# Reading a minibinder's interface with glutaredoxin-2

The binder covers a surface of mitochondrial glutaredoxin-2 where loops meet helices. Two tyrosines and a proline offer rings to pack against, while lysines, an arginine and backbone groups offer polar partners.

Target sequence: MASPKAVEVKNLISSDKVVIFSKTYCPYCKLAKEIFDKLKENYTAIELDLRDDGEEIQGILGEITGAKTVPRVFVKGNCLGGGSDVKTLYEKGELKTLVDA

Starting minibinder, 87 residues: DRRERRRRRLIRRLEEMADENYEDFREAFREMMEQIRRNVDVDRMSRREIIEILADIALEDVEDDEEDYVEAWAEFFSEYIERVRSR

Co-folded model of the target and the binder:
């Protein structure tokens, strides 16, 4: 039975086509955002450093995805990984396909 | 290990930034701490303490395959320095 916070995190994950769990001082979070800007895709950024529950959310992301570091990037509710993963998908020309599928 | 090598590199880079203008560097640190809601008494902290805290914060989310992380983070922190400098 999922905790109320875990339910909330899952709802955040599905709240937009592209959801990025982020911190405002993280350069790889900035990179992920820039990549979606280049694709002209809107995204929702959840800035964990500006939330009182940011650490709890990070912990739950670790449980759900196996990695708790930011950025944690979701497209249509599916985890694509972190900033390096998004960059790799973008450089291979595969990211737009995942967003549009 | 890799994390410690990154930490040493980042500290060296931050020392260089502080050497350019420590007053701006310290004020940039104050603004960042306020933005990320960390309660610190900057006026009672040494330069070394400030730099070590910045390095620890920067490395909270680093992953092994993020090879340019040190330079990326240093450039990101320079945005706070530029904000302070432009006042």
């Amino acid at each position: 039975m999922a905790s109320p916070k875990a339910v909330e995190v899952k709802n955040l994950i599905s709240s937009d086509k592209v959801v990025i769990f982020s911190k405002t001082y993280c350069p790889y979070c900035k990179l992920a955002k820039e990549i979606f800007d280049k694709l002209k895709e809107n995204y929702t950024a959840i800035e964990l450093d500006l939330r009182d529950d940011g650490e709890e959310i990070q912990g739950i992301l670790g449980e759900i995805t196996g990695a708790k570091t930011v950025p944690r990037v979701f497209v249509k509710g599916n985890c694509l990984g972190g900033g390096s993963d998004v960059k790799t998908l973008y450089e291979k020309g595969e990211l737009k396909t995942l967003v549009d599928a | 290990d890799r994390r410690e090598r990154r930490r040493r590199r980042l500290i060296r880079r931050l020392e260089e930034m502080a050497d350019e203008n420590y007053e701006d560097f310290r004020e940039a640190f104050r603004e960042m701490m306020e933005q990320i809601r960390r309660n610190v008494d900057v006026d009672r902290m040494s330069r070394r303490e400030i730099i070590e805290i910045l390095a620890d914060i920067a490395l909270e989310d680093v992953e092994d395959d993020e090879e340019d992380y040190v330079e990326a983070w240093a450039e990101f922190f320079s945005e706070y320095i530029e904000r302070v400098r432009s006042r």

All structures and binding effects here are computed predictions, not experimental observations. Each variant is made from, and compared with, the best design so far, initially the starting sequence. Substitutions always refer to the binder.

## p.Ala72Tyr

What happens when a small side chain in helix 4 becomes a large aromatic one?

Prediction: The modelled interaction stays about the same. Ala72 rests against target Pro27, and tyrosine extends that packing to Tyr28 and Leu31. There appears to be room for a ring, but the added contact brings no clear gain, and alanine is kept.

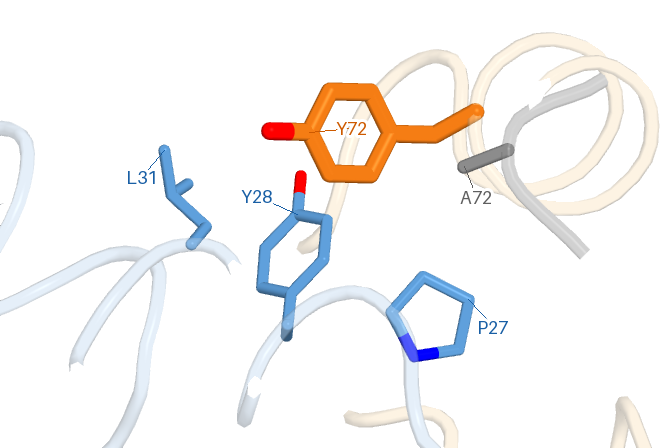
The p.Ala72Tyr site, with the old side chain in gray, the new one in orange and target Pro27, Tyr28 and Leu31 in blue. Dashes in these pictures mark polar contacts in a single prediction; a bond that most other predictions lack is treated as absent in the text.

## p.Arg37Gln, p.Glu63Asn and p.Asp65Phe

How does the binder fare with three charged loop residues made neutral?

Prediction: Together, the substitutions are predicted to destabilize the complex and are dropped. Arg37 forms a salt bridge with target Asp52 and a hydrogen bond to the Leu50 backbone. Glu63 pairs with target Arg72 and hydrogen-bonds to Thr69, while Asp65 only grazes target Ser84. Removing two salt bridges is a plausible cost, but the variant cannot be placed reliably, and no single substitution can be blamed.

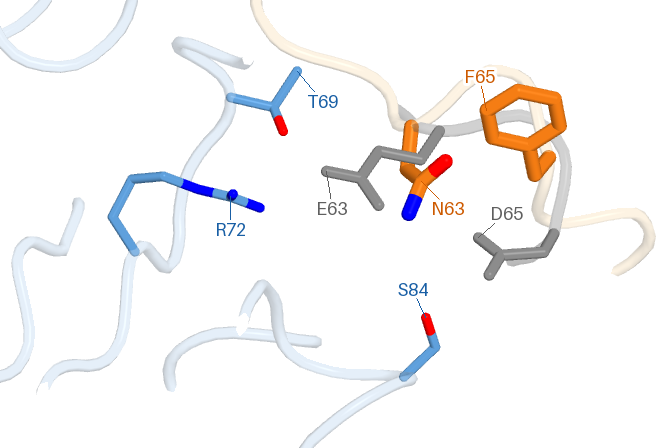
The p.Glu63Asn and p.Asp65Phe sites with target Thr69, Arg72 and Ser84.

## p.Trp73Tyr

What follows from exchanging tryptophan for tyrosine in helix 4?

Prediction: The modelled interaction gets weaker, so tryptophan stays. Trp73 lies against target Pro27 and hydrogen-bonds to the backbone of Tyr25. Tyrosine has a smaller ring system and holds its donor group elsewhere, which may suit this spot less well, although its own contacts are uncertain.

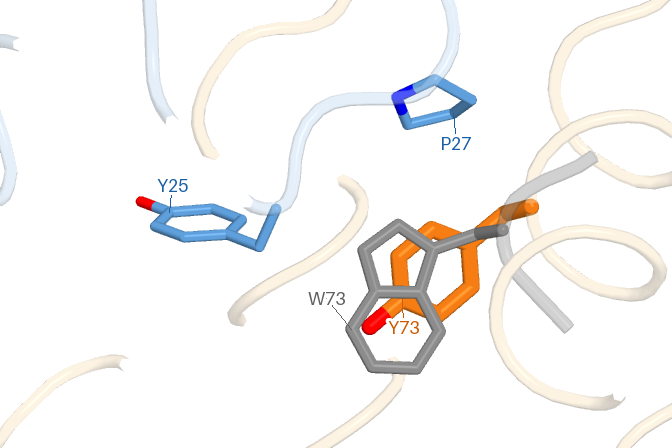
A view of p.Trp73Tyr beside target Tyr25 and Pro27.

## p.Glu60Asp

Does it matter if an acidic side chain in helix 3 is one carbon shorter?

Prediction: Shortening it is predicted to destabilize the complex. Glu60 makes both a salt bridge to target Lys23 and a hydrogen bond to Tyr25. No dependable arrangement emerges for aspartate, but since the charge is unchanged, reach is the likely issue. Glutamate is retained.

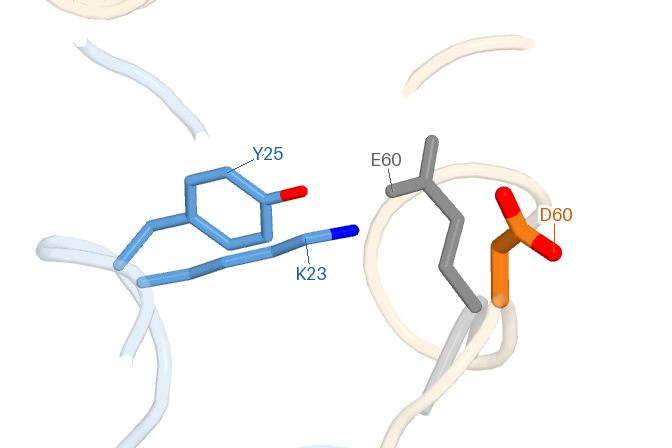
Target Lys23 and Tyr25 around p.Glu60Asp.

## p.Ala72Glu

What does a negative charge do at position 72 of helix 4?

Prediction: Computed stability is essentially unchanged. Glutamate packs against target Pro27, as alanine does, and finds no polar partner. The position seems tolerant of quite different side chains, and the substitution is not carried forward.

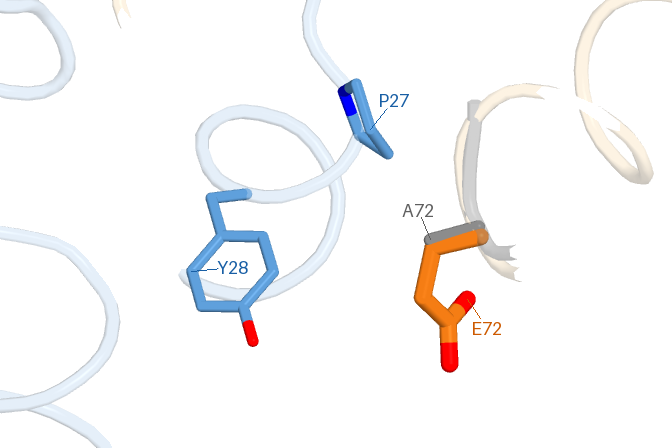
The p.Ala72Glu site with target Pro27 and Tyr28.

## p.Asp61Glu

How does the complex respond to a longer acid in the loop after helix 3?

Prediction: The modelled interaction weakens, and aspartate stays. Asp61 nestles among target Lys23, Thr69 and Val70, forming a salt bridge with Lys23 and hydrogen bonds to Gln58 and the Val70 backbone. An extra carbon probably makes these partners hard to satisfy at once, though the variant's geometry is unresolved.

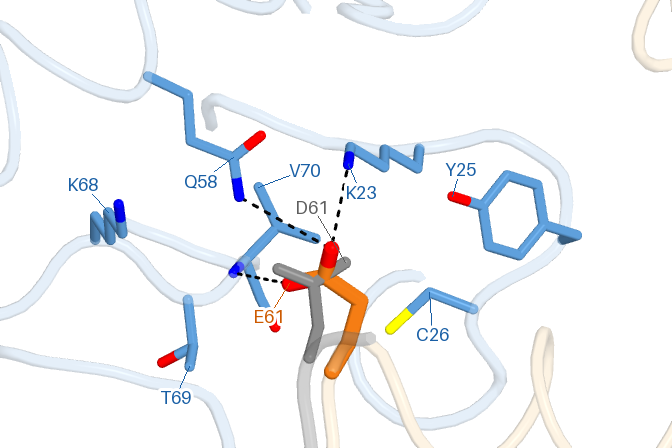
A close-up of p.Asp61Glu, including target Lys23, Gln58, Thr69 and Val70.

## p.Asp61His

What if the same loop position carries an imidazole ring?

Prediction: Histidine is predicted to destabilize the complex greatly and is set aside. The binder has no trustworthy placement with it. A bulkier, mostly neutral ring presumably cannot replace the compact carboxylate that pairs with target Lys23, even though it can form hydrogen bonds.

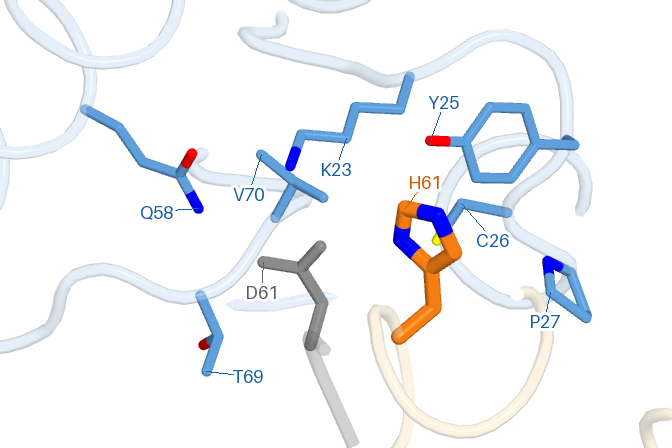
Target residues around p.Asp61His, including Lys23, Gln58 and Val70.

## p.Asp61Leu

How does leucine, branched like aspartate but nonpolar, fare in this loop?

Prediction: The modelled interaction gets far weaker. Leucine's contacts cannot be assigned with confidence, but its side chain can form neither the salt bridge to target Lys23 nor the hydrogen bonds to Gln58 and Val70. Similar shape is apparently not enough, and Asp61 remains.

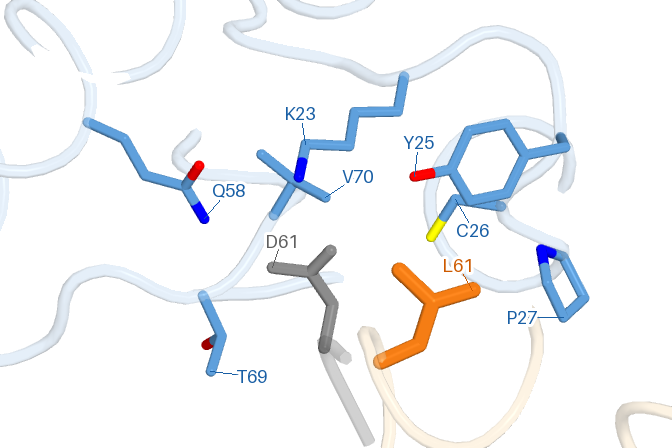
The p.Asp61Leu site, with target Lys23, Gln58 and Val70 among its neighbours.

## p.Ile36Phe, p.Asp65Pro and p.Phe76Leu

What comes of adding an aromatic ring to helix 2, putting proline in a loop and removing a ring from helix 4?

Prediction: The combination is predicted to destabilize the complex and is not kept. Ile36 and Phe76 both press against target Tyr25, while Asp65 lightly brushes Ser84. Reshaped packing around the tyrosine or a loop constrained by proline could be responsible. With three changes and no reliable bound structure, the causes cannot be separated.

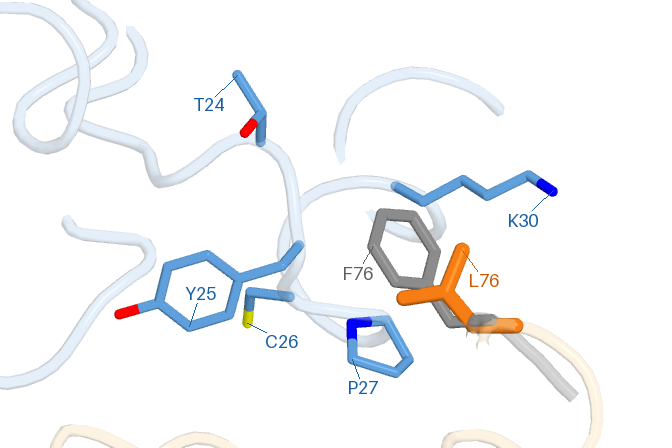
The p.Phe76Leu site near target Tyr25, Pro27 and Lys30.

## p.Phe76Asn

What is the effect of replacing that helix 4 phenylalanine with a small amide?

Prediction: The modelled interaction gets stronger, making this the best design so far. Phenylalanine simply packs against target Tyr25. Asparagine instead hydrogen-bonds to the Tyr25 backbone and to target Lys30, against which it also packs. An amide can both donate and accept hydrogen bonds, which probably suits this polar spot. Asn76 is carried forward.

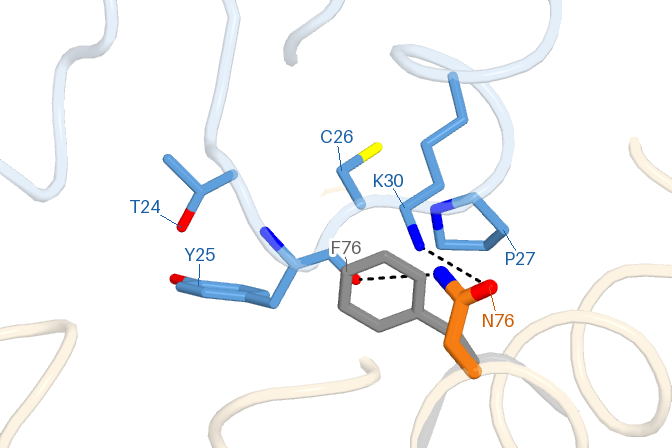
A view of p.Phe76Asn with target Tyr25, Cys26, Pro27 and Lys30.

## p.Ile36Gln

With Asn76 in place, what does an amide do at position 36 of helix 2?

Prediction: There is little change in the modelled interaction. In this background Ile36 contacts target Tyr25 and Asp49, and glutamine keeps only the Tyr25 contact. Its methylene groups may supply enough packing against the ring. Isoleucine stays.

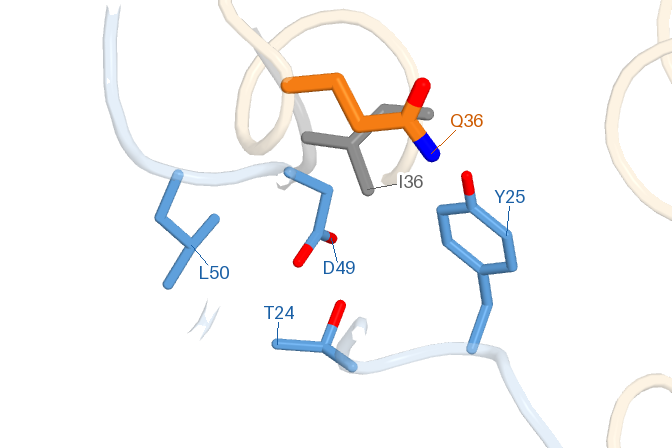
The p.Ile36Gln site with target Thr24, Tyr25, Asp49 and Leu50.

## p.Trp73Phe

How does a plain phenyl ring compare with tryptophan in helix 4?

Prediction: The complex is predicted to be about equally stable, and tryptophan is retained. In the best design so far, Trp73 packs against target Pro27 without its earlier backbone hydrogen bond, and phenylalanine reproduces that packing. Tyrosine was tried while the bond was present, so the differing outcomes may reflect the background as well as the ring.

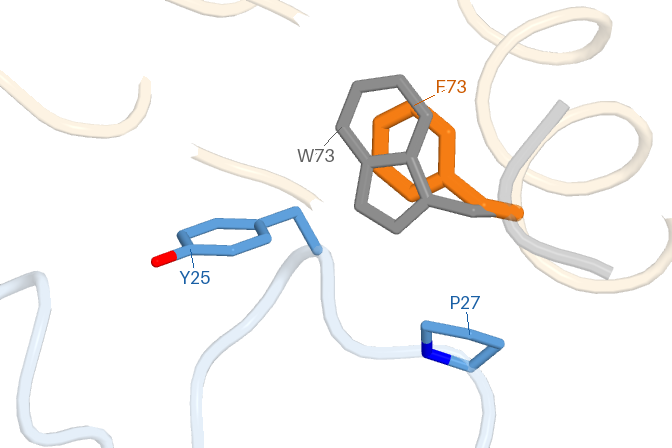
Target Tyr25 and Pro27 beside p.Trp73Phe.

## p.Arg37Gly

What happens when the loop residue following helix 2 loses its side chain?

Prediction: The modelled interaction becomes much weaker, so arginine stays. Its hydrogen bond to the target Leu50 backbone and its salt bridge with Asp52 disappear, and glycine makes no lasting contact. Elsewhere, binder Glu60 loses its bonds to target Lys23 and Tyr25, and binder Asp61 stops packing against target Thr69. This suggests that Arg37 helps position the wider interface, or that glycine loosens the loop.

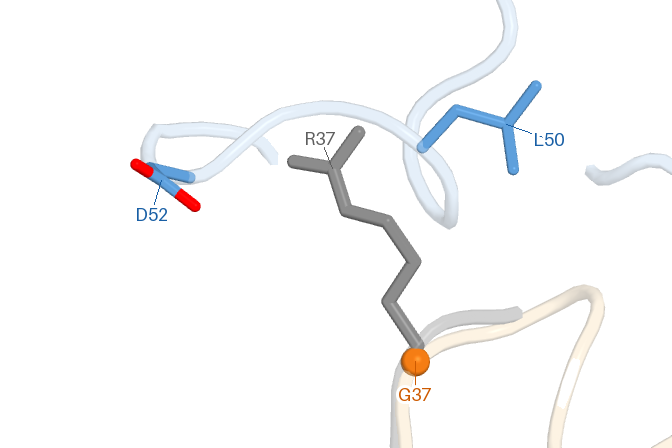
The p.Arg37Gly site with target Leu50 and Asp52.

## p.Gln35Glu

Does turning an amide in helix 2 into an acid of similar size make a difference?

Prediction: The substitution is predicted to destabilize the complex and is dropped. Gln35 only skims target Thr24 and Leu50, and glutamate has no persistent partner. Such faint contacts hardly explain the result, though repulsion from target Asp49 or Asp52 is one possibility.

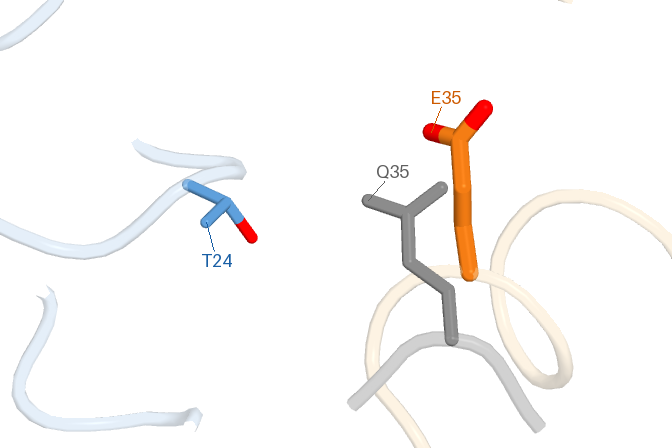
A close-up of p.Gln35Glu and target Thr24.

## p.Asp61Ile

What does a beta-branched hydrocarbon do at loop position 61?

Prediction: A large destabilization is predicted, and aspartate is kept. Isoleucine leaves the binding arrangement uncertain. Like leucine, it offers no side-chain partner for target Lys23, Gln58 or the Val70 backbone to bond with, reinforcing the inference that this site needs a short carboxylate.

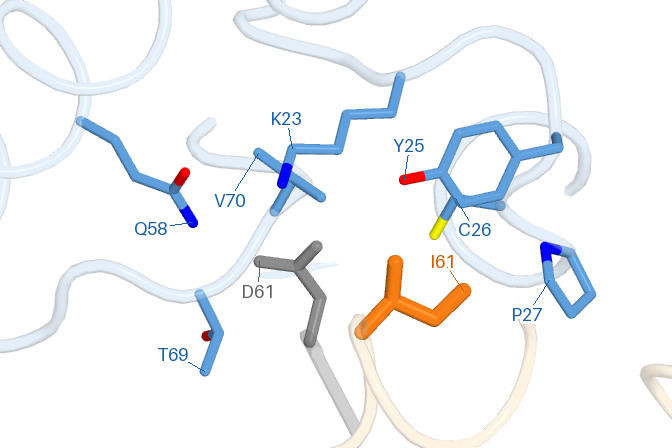
The p.Asp61Ile site among target residues including Lys23, Gln58, Thr69 and Val70.

## p.Ala58Gly

What results from removing a methyl group in helix 3?

Prediction: Glycine is predicted to stabilize the complex, and it joins Asn76 in the best design so far. Neither residue at position 58 touches the target consistently, so contacts do not explain the gain. A small adjustment of the helix leading into binder Glu60 and Asp61 is conceivable.

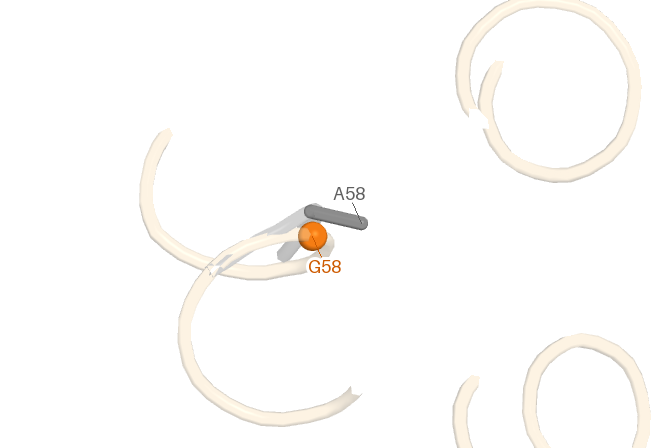
The p.Ala58Gly site, with no target residue close enough to be drawn.

## p.Ile57Met, p.Ala72Met and p.Tyr80Arg

How do a methionine in helix 3 and a methionine and an arginine in helix 4 fare together?

Prediction: The modelled interaction strengthens, and all three are kept. Met57 packs against target Tyr25 as isoleucine does. Met72 preserves alanine's contact with target Pro27 and adds Tyr28, while residue 80 stays at the fringe of target Tyr25. Flexible methionines may fit these rings well, but no substitution can be credited alone, especially as tyrosine at position 72 also reaches Tyr28 without a gain.

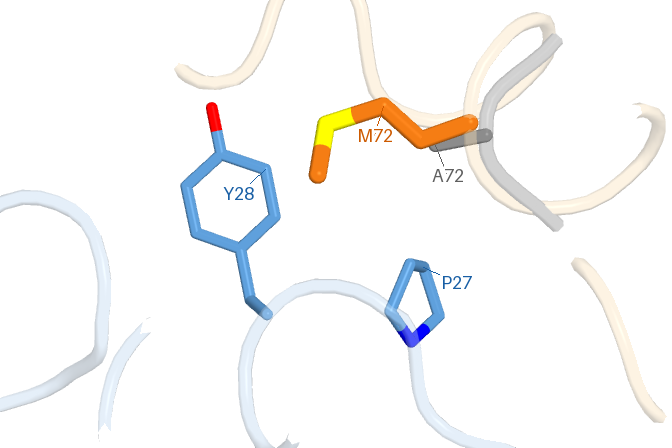
The p.Ala72Met site with target Pro27 and Tyr28.

## The resulting design

The best design overall carries p.Ile57Met, p.Ala58Gly, p.Ala72Met, p.Phe76Asn and p.Tyr80Arg. Its modelled interaction is far stronger than the starting design's, and its interface is predicted with confidence.

Final sequence: DRRERRRRRLIRRLEEMADENYEDFREAFREMMEQIRRNVDVDRMSRREIIEILADMGLEDVEDDEEDYVEMWAENFSERIERVRSR

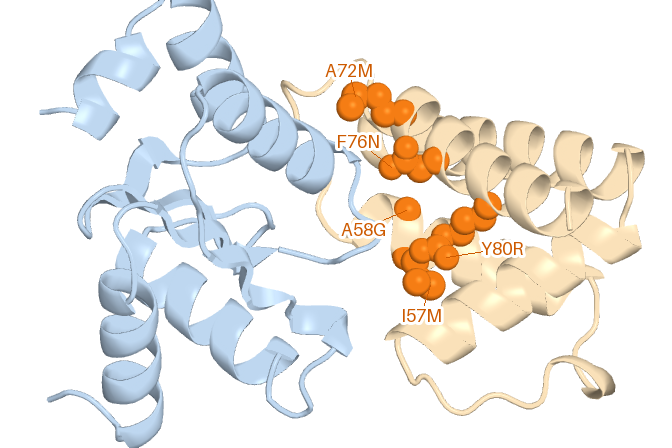
The whole final complex, with the target in pale blue, the binder in pale orange and side chains that differ from the start as orange spheres.

## What this target wants from a binder

The predictions favor precisely placed acids. Binder Asp61 engages target Lys23, Gln58 and the Val70 backbone, while Glu60 reaches Lys23 and Tyr25. Length matters alongside charge, with the short acid preferred at 61 and the long one at 60. Binder Glu63 pairs with target Arg72, though its contribution is never isolated. Arginine is favored at binder position 37, where it finally holds the target Leu50 backbone without the Asp52 salt bridge, and neutral glutamine at 35, where it ends up hydrogen-bonded to target Thr24.

Around target Tyr25, Pro27 and Tyr28, the favored design packs nonpolar and aromatic side chains from positions 32, 36, 57, 69, 72 and 73, with some latitude at 36, 72 and 73. Asparagine is preferred to phenylalanine at 76, although its hydrogen bonds are not evident in the final complex, and glycine at 58 helps without steady contact.

The predictions argue most strongly against histidine or a hydrocarbon side chain at binder position 61 and glycine at 37. They also disfavor an acid at 35 and, at least in the starting background, tyrosine at 73.